# Nanobody variants against bacterial 4a-hydroxytetrahydrobiopterin dehydratase

The target is bacterial 4a-hydroxytetrahydrobiopterin dehydratase: MTIPEHWTETDHLLTREFTFANFVEAVEFVNNILPLAERAQHHPDIDIYGYKHVRVKLTTHDAGHTVTEKDTALAAEINHLLR

The starting nanobody, numbered sequentially rather than by an antibody scheme: EVQLVESGGGLVQPGGSLTLSCAASGFDIEYRSMAWYRQAPGKKRELVAGIYSFGVGKYMDSVKGRFTISRDNAKNSVYLQMNSLRAEDTAVYYCATSTGLIIGPGFFKGLDLWGQGTLVTVSS

Folding the sequences together gives this model.
């Protein structure tokens, strides 16, 4: 199980933070995550804070709240939103 | 097969109006930023207007107040309403989107899916 580039695993969570130019683009990024999460049937916790920052957290609850391939696969797909 | 098809171009007099349409097929526009670019003869292609997935539009200065970008997710289409047209608006207009998100230069640059274009001519 490989941790995708730029993600950190701590406390049974896979986390990455993103920074955008403004609130509009932070919200747009979250909207781009939606279809990925629905297709995977696996949903991250998402925080928009400081008007332009997005924190995405992934864990698998039915595996005892730990990081699994579901988490790393979705994290990799989220990375593919970036070029 | 994913594609974008523009329509609605034509010949119009200065001060006139025209509505361009962009129909998407093979993918849903619902969660995507979409853009209109134009290219006049001998000029570089330039962003005219962009629209975020939640419906907020962004415009180049020269078209603000004259052009309106909109989307209809149910019809999988994006529109450009062009009012108060000027000779300088003569160009081929392209609908475009990105297959990925661009951090830094924004959501409307570095686009890699383009329509074939529709010609708008503003002339007396």
């Amino acid at each position: 199980m490989t941790i995708p580039e730029h993600w950190t695993e701590t406390d049974h969570l896979l986390t990455r933070e993103f920074t955008f130019a403004n609130f509009v683009e932070a919200v747009e990024f979250v909207n781009n995550i939606l279809p990925l999460a629905e297709r995977a049937q696996h949903h991250p916790d998402i925080d928009i804070y400081g008007y332009k920052h997005v924190r995405v957290k992934l864990t698998t609850h039915d595996a005892g709240h730990t990081v699994t391939e579901k988490d790393t696969a979705l994290a990799a797909e989220i990375n593919h939103l970036l070029r | 097969e994913v594609q974008l098809v523009e329509s609605g171009g034509g010949l119009v007099q200065p001060g006139g109006s025209l509505t361009l349409s962009c129909a998407a097929s093979g993918f849903d526009i619902e969660y995507r930023s979409m853009a209109w670019y134009r290219q006049a003869p001998g000029k570089k292609r330039e962003l005219v207007a962009g629209i975020y997935s939640f419906g907020v539009g962004k415009y180049m200065d020269s078209v603000k107040g004259r052009f309106t970008i909109s989307r209809d997710n149910a019809k999988n289409s994006v529109y450009l309403q062009m009012n108060s047209l000027r000779a300088e608006d003569t160009a081929v207009y392209y609908c475009a989107t990105s297959t990925g998100l661009i951090i830094g230069p924004g959501f409307f640059k570095g686009l890699d899916l383009w329509g074939q274009g529709t010609l708008v001519t503003v002339s007396s």

All structures and outcomes here are computed predictions, untested by experiment.

1. What Phe54Tyr/Gly106Leu does, basically, is cut predicted binding sharply. In the starting design, Phe54 of CDR2 rests against Val24, Val27 and Glu28 on a target helix, while Gly106 of CDR3 just grazes the target's Glu25. The variant has no reliable pose, so there are no new contacts to read. The added hydroxyl may suit that partly greasy patch poorly, or leucine may crowd the loop.

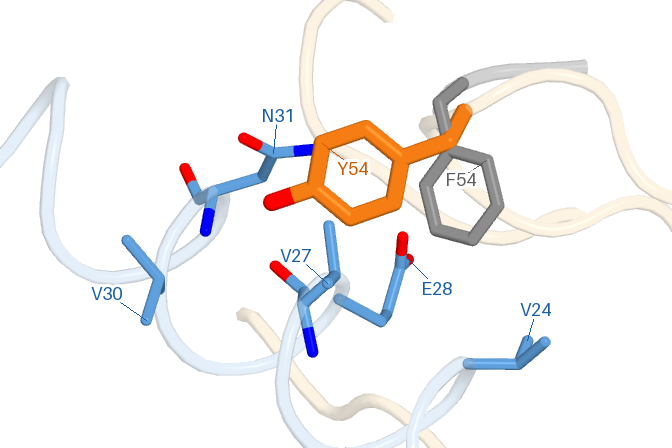
Phe54Tyr laid onto the earlier pose, with the old side chain gray, the new one orange, and target residues Val24, Val27, Glu28, Val30 and Asn31 blue. Each close-up shows one of several predicted models, with close polar atoms joined by dashes; the text goes by what most predictions agree on, which may be fewer bonds.

2. Introduce Phe54Ile/Ile103Leu and what you get is no real shift in predicted binding. Ile54 lies against the target's Val27 and Asn31 and makes a backbone hydrogen bond to Glu28, while the binder's Val56 takes over the packing on target Val24. In CDR3, Leu103 meets the target's Phe20 and Leu82 as isoleucine did, but the binder's Ser98, Ile102 and Gly110 lose their hold on target Arg83. Gains and losses may cancel, and the starting design stays.

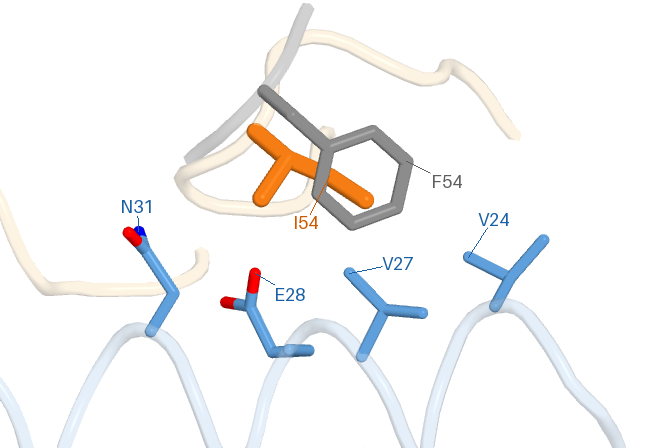
Phe54Ile beside target residues Val24, Val27, Glu28 and Asn31.

3. Variant Ser98Gly/Gly106Pro/Lys109Tyr is predicted to be strongly affinity-lowering. All three positions are in CDR3. Glycine removes the hydroxyl with which Ser98 hydrogen-bonds to the target's Arg83, proline stiffens the backbone near target Glu25, and Lys109 has no steady contact to lose. No dependable pose emerges. Both variants that replace Gly106 fare badly, hinting that the loop needs its flexibility, though neither changes it alone.

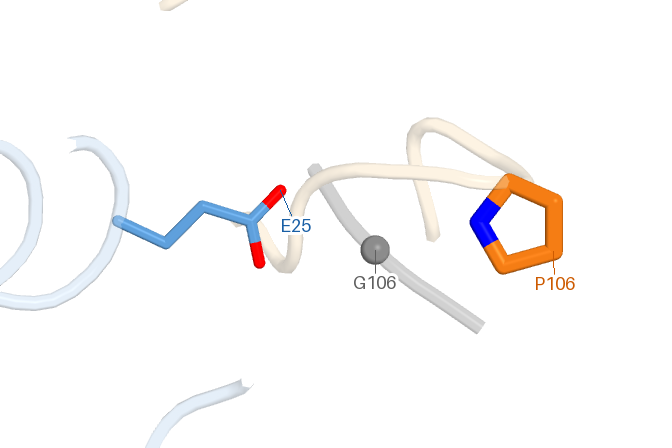
Gly106Pro laid onto the earlier pose, beside the target's Glu25.

4. Looking at Tyr31Leu/Ser33Arg/Gly100Pro, the computed binding verdict is unfavorable. In CDR1, Tyr31 leans on the target's Pro35 and Ser33 hydrogen-bonds to its Glu28, while Gly100 of CDR3 brushes target Leu81 and Arg83. Arginine looks like a natural partner for a glutamate, but it may be too long for a space that serine fills. The variant cannot be placed with confidence, and any of the replacements could be responsible.

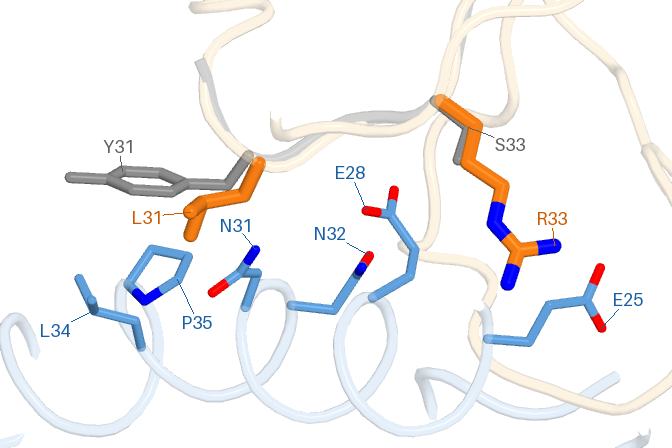
Tyr31Leu/Ser33Arg laid onto the earlier pose, with target residues Glu25, Glu28, Asn31, Asn32, Leu34 and Pro35.

5. In the calculations, Ser33Gly/Phe107Asn/Asp112Trp is predicted to weaken binding greatly. It removes the Ser33 hydroxyl, the Phe107 ring that CDR3 lays across the target's Glu25 and Glu28, and the Asp112 carboxylate that forms a salt bridge with target Arg83. The resulting pose is uncertain. Disturbing the grip on both the helix and the target's C-terminus is probably too much at once.

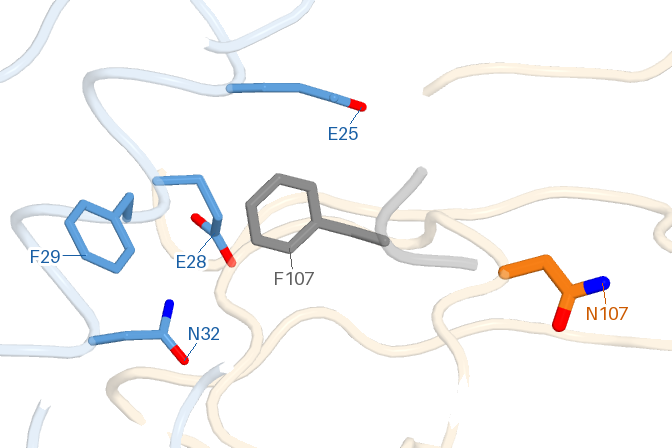
Phe107Asn laid onto the earlier pose, with target residues Glu25, Glu28, Phe29 and Asn32.

6. Ser33Ala/Phe54Ile/Ile103Leu is a gain for predicted binding, and becomes the best design so far. The binder's Ile54 and Val56 settle as in variant 2, while Leu103 only skims the target and Asp112 loses its salt bridge. Since variant 2 is neutral and differs only at position 33, alanine makes the difference in this background. It gives up serine's hydrogen bond to target Glu28, so the contacts offer no clear explanation; perhaps a small nonpolar side chain seats the loops better.

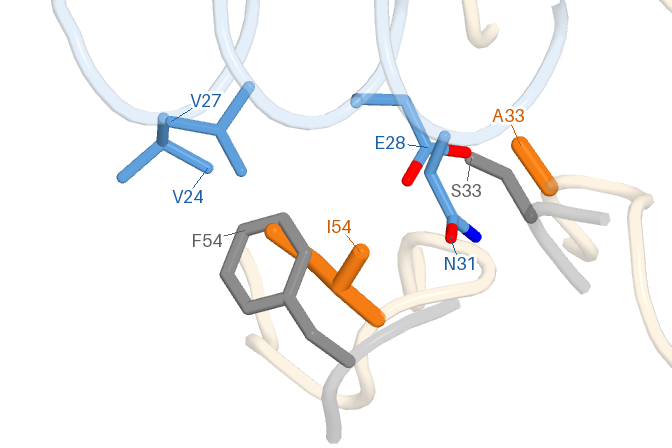
Phe54Ile and Ser33Ala with target residues Val24, Val27, Glu28 and Asn31.

7. What Lys109Glu/Gly110Asn does is boost predicted binding, and both replacements are carried forward. Position 109 still has no steady contact, but Asn110 gains a backbone hydrogen bond to the target's Arg83. Elsewhere in CDR3, Leu103 reaches target Phe18, Gly104 pairs backbones with target Thr19, and the Phe107 backbone bonds to target Glu25. CDR2 meanwhile gives up contacts with the target's Val27, Glu28 and Asn31. A better seated CDR3 may outweigh those losses, though neither replacement can be credited alone.

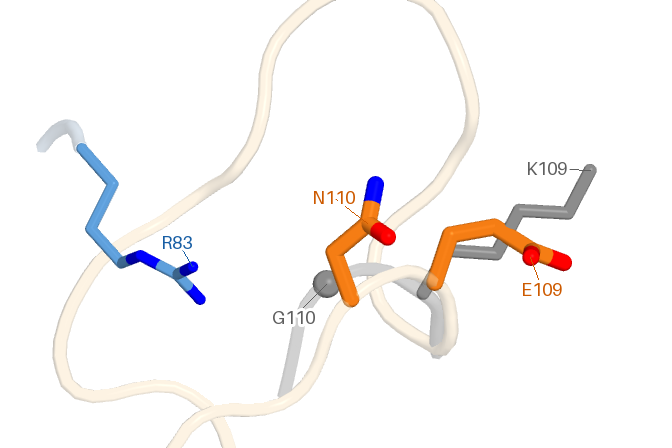
Lys109Glu/Gly110Asn with the target's Arg83, the old binder laid onto the new pose.

8. Introduce Leu101Asn/Gly104Arg and what you get is a decline in modelled binding. In the best design so far, Leu101 of CDR3 nestles against the target's Phe29 and Asn32 and pairs its backbone with target Leu81 and Arg83. In the variant the pose shifts, and Asn101 hydrogen-bonds to the backbone of target His80 instead. Arg104 loses the pairing with target Thr19 and only brushes Arg83, and other CDR3 contacts go too. Taking a hydrophobic side chain off that aromatic ring is a plausible cause, as is losing the glycine.

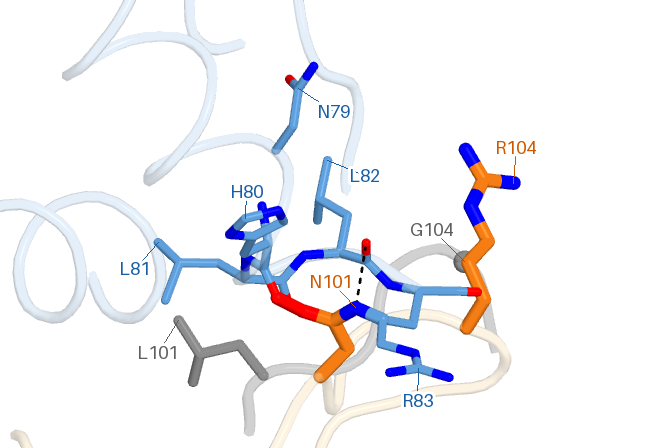
Leu101Asn/Gly104Arg with target residues Asn79 to Arg83, the old binder laid onto the new pose.

9. Variant Leu103Pro comes out as roughly affinity-preserving in the prediction, and is not kept. Leu103 sits among the target's Phe18, Phe20 and Leu82, whereas proline only grazes its Arg83. The binder's Leu101 also loses its backbone pairing and its contact with target Phe29. In exchange, the binder's Tyr31, Ser53 and Ile54 pick up the target's Leu34, Asn31 and Val27, respectively. A closer fit along the helix seems able to offset a looser CDR3.

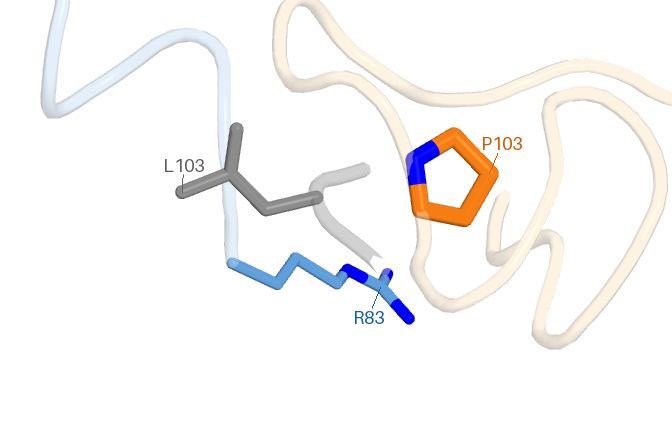
Leu103Pro with the target's Arg83, the old binder laid onto the new pose.

10. For Ile54Leu/Gly100Asn/Leu111Ile, the predicted binding verdict is very unfavorable. Position 54 touches the helix lightly with either side chain, and Ile111 loses a faint contact with the target's Arg83. Asn100 actually gains contacts, bonding to the backbone of target His80 and pressing on Leu82 and Arg83. However, the binder's Phe107 comes away from the target's Phe20, Glu25 and Glu28, which may cost more than the asparagine brings.

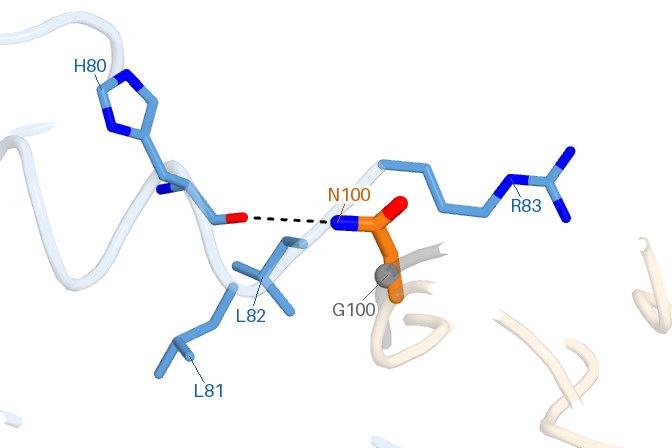
Gly100Asn beside target residues His80, Leu81, Leu82 and Arg83.

11. In the calculations, Ser53Asp/Ile54Trp is predicted to weaken binding severely. Ser53 of CDR2 holds the target's Glu28 through both backbone and side chain. Aspartate would set a negative charge against that carboxylate, and tryptophan adds considerable bulk next door. Repulsion is an appealing explanation, but with paired replacements and no trustworthy pose it remains an inference.

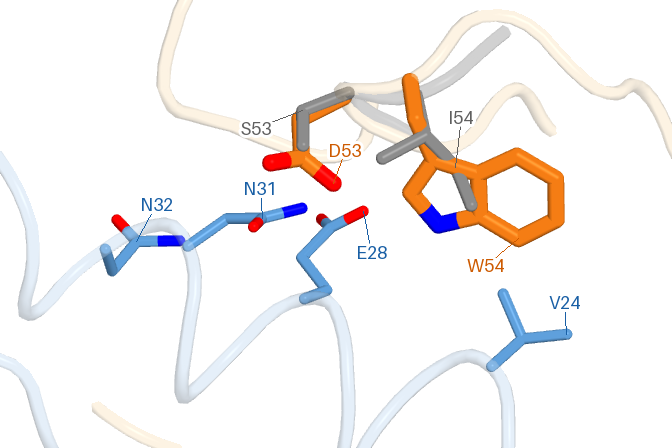
Ser53Asp/Ile54Trp laid onto the earlier pose, with target residues Val24, Glu28, Asn31 and Asn32.

12. Pro105Asp is a gain for computed binding, and joins the best design so far. Pro105 in CDR3 scarcely reaches the target's Ala21, and aspartate makes no steady contact at all. The visible gain lies elsewhere, with the binder's Ile102 now resting on target Arg83. The effect is probably indirect, perhaps because the loop relaxes without proline or because an exposed position prefers a polar residue.

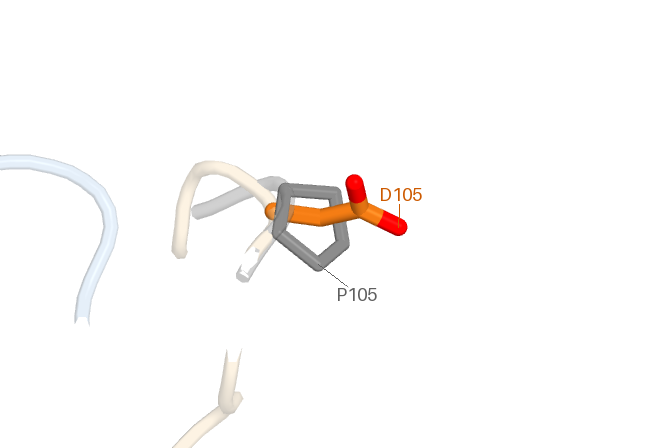
Pro105Asp, with no target residue close enough to be drawn.

13. What Phe107Arg does, basically, is reduce predicted binding by a wide margin. Phe107 lies against the target's Glu25 and bonds to it through the backbone. Arginine forms salt bridges with target Glu25 and Glu28, which looks attractive, while the binder's Ser98 loses its bond to target Arg83. Surface salt bridges often barely repay the cost of shedding water, and here they apparently cannot substitute for the ring's packing.

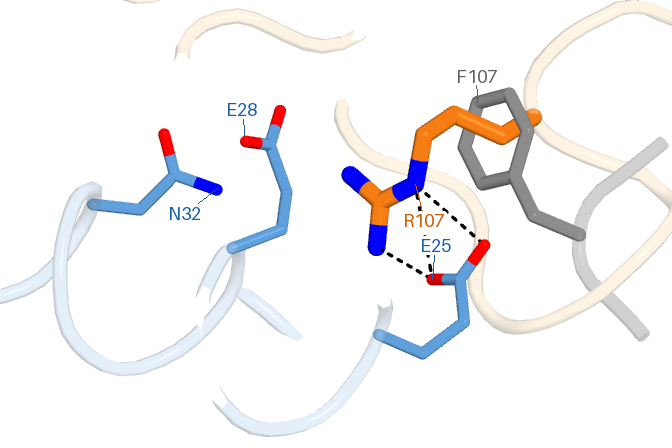
Phe107Arg with target residues Glu25, Glu28 and Asn32.

14. Introduce Tyr52Leu and what you get is a steep decline in predicted binding. Tyr52 of CDR2 spreads over the target's Val24, Glu25 and Glu28 and hydrogen-bonds to Glu25. Leucine offers neither the flat ring nor the hydroxyl, and the variant finds no convincing pose. This single replacement shows that the tyrosine matters, without telling us which feature matters more.

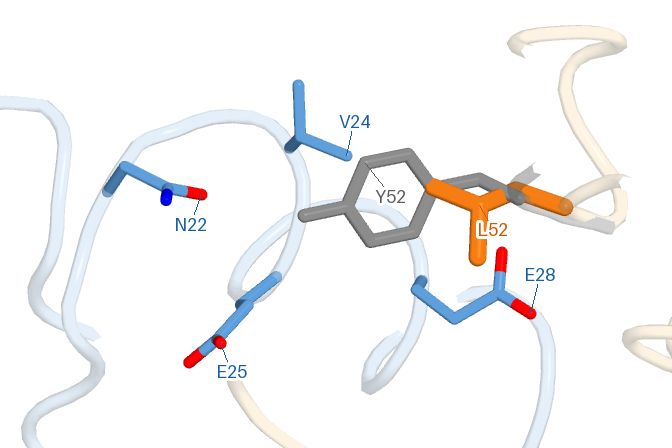
Tyr52Leu with target residues Asn22, Val24, Glu25 and Glu28.

15. Variant Tyr52Met/Asn110Glu/Leu111Gln is computed to be strongly affinity-lowering. Again the Tyr52 ring and hydroxyl go, and again the pose is unresolved. The binder's Asn110 bonds to target Arg83 through its backbone, and Leu111 only brushes that residue. Given variant 14, losing the tyrosine could be enough, although the CDR3 replacements may contribute.

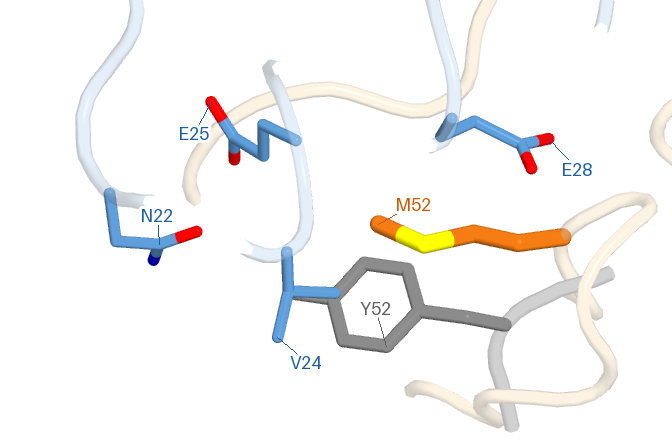
Tyr52Met with target residues Asn22, Val24, Glu25 and Glu28.

16. Looking at Val56Tyr/Asp112Glu, the modelled binding verdict is decidedly unfavorable. Tyr56 covers the target's Val24 as valine does, Glu112 keeps the salt bridge to target Arg83 that Asp112 has by now regained, and the binder's Tyr31 adds packing on target Asn32. These contacts do not explain so large a drop. Both new side chains are bigger, so either might hold its contact under strain.

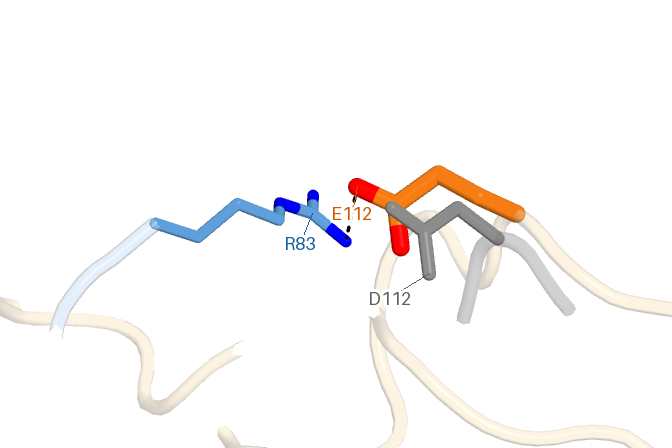
Asp112Glu beside the target's Arg83.

17. In the calculations, Ser98Ala/Leu103Asn is predicted to weaken binding greatly. Ala98 cannot make serine's hydrogen bond to the target's Arg83, and polar Asn103 leaves the hydrophobic patch at target Phe18 and Leu82. Neither loss need be decisive alone, since variant 2 tolerates losing that bond and variant 9 that packing. Here they go together, with no new contacts to compensate.

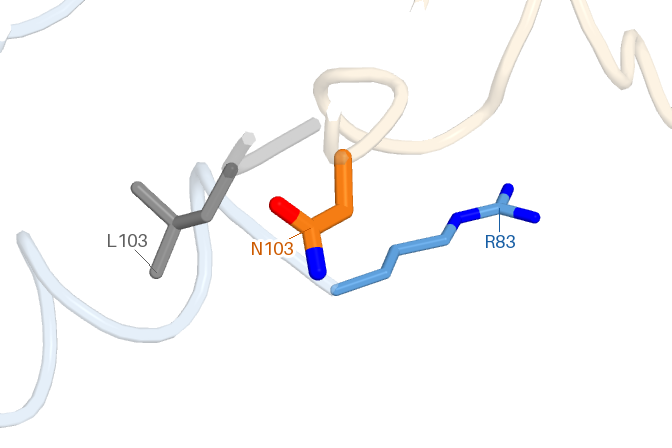
Leu103Asn with the target's Arg83, the old binder laid onto the new pose.

The best design overall is variant 12, which carries Ser33Ala/Phe54Ile/Ile103Leu/Pro105Asp/Lys109Glu/Gly110Asn. It is predicted to bind far better than the start, with a confidently modelled interface.

Its sequence: EVQLVESGGGLVQPGGSLTLSCAASGFDIEYRAMAWYRQAPGKKRELVAGIYSIGVGKYMDSVKGRFTISRDNAKNSVYLQMNSLRAEDTAVYYCATSTGLILGDGFFENLDLWGQGTLVTVSS

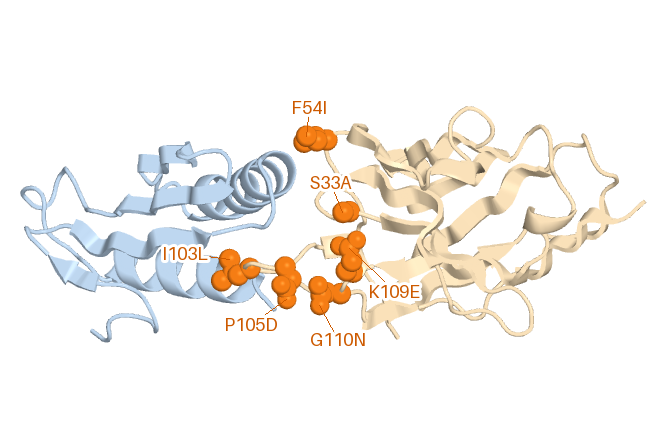
The final complex, with the target pale blue, the binder pale orange and the side chains that differ from the start as orange spheres.

The predictions favor a binder that holds both the target's helix around Glu25 and Glu28 and its C-terminus at Leu81 to Arg83. On the helix, the clearest preferences are for the binder's aromatic Tyr52 and Phe107. Around them, the favored design has a small hydrogen-bonding Ser53, Tyr31 against target Pro35, modest aliphatic side chains at 54 and 56, and alanine at 33.

At the C-terminus, the predictions favor hydrophobic residues at binder positions 101 to 103, although proline is tolerated at 103. The Leu101 backbone pairs with the target's, while the binder's Ser98 hydroxyl, Asn110 backbone and Asp112 carboxylate gather around target Arg83. Aspartate is preferred to proline at binder position 105, even without a contact.

They argue against trading Tyr52 for an aliphatic residue, or Phe107 for arginine, however inviting the target's glutamates look. Less certainly, because these replacements come in combination, they also disfavor an acid at binder position 53, asparagine at 101 or 103, larger side chains at 56 or 112, and replacing the glycines at 100, 104 and 106.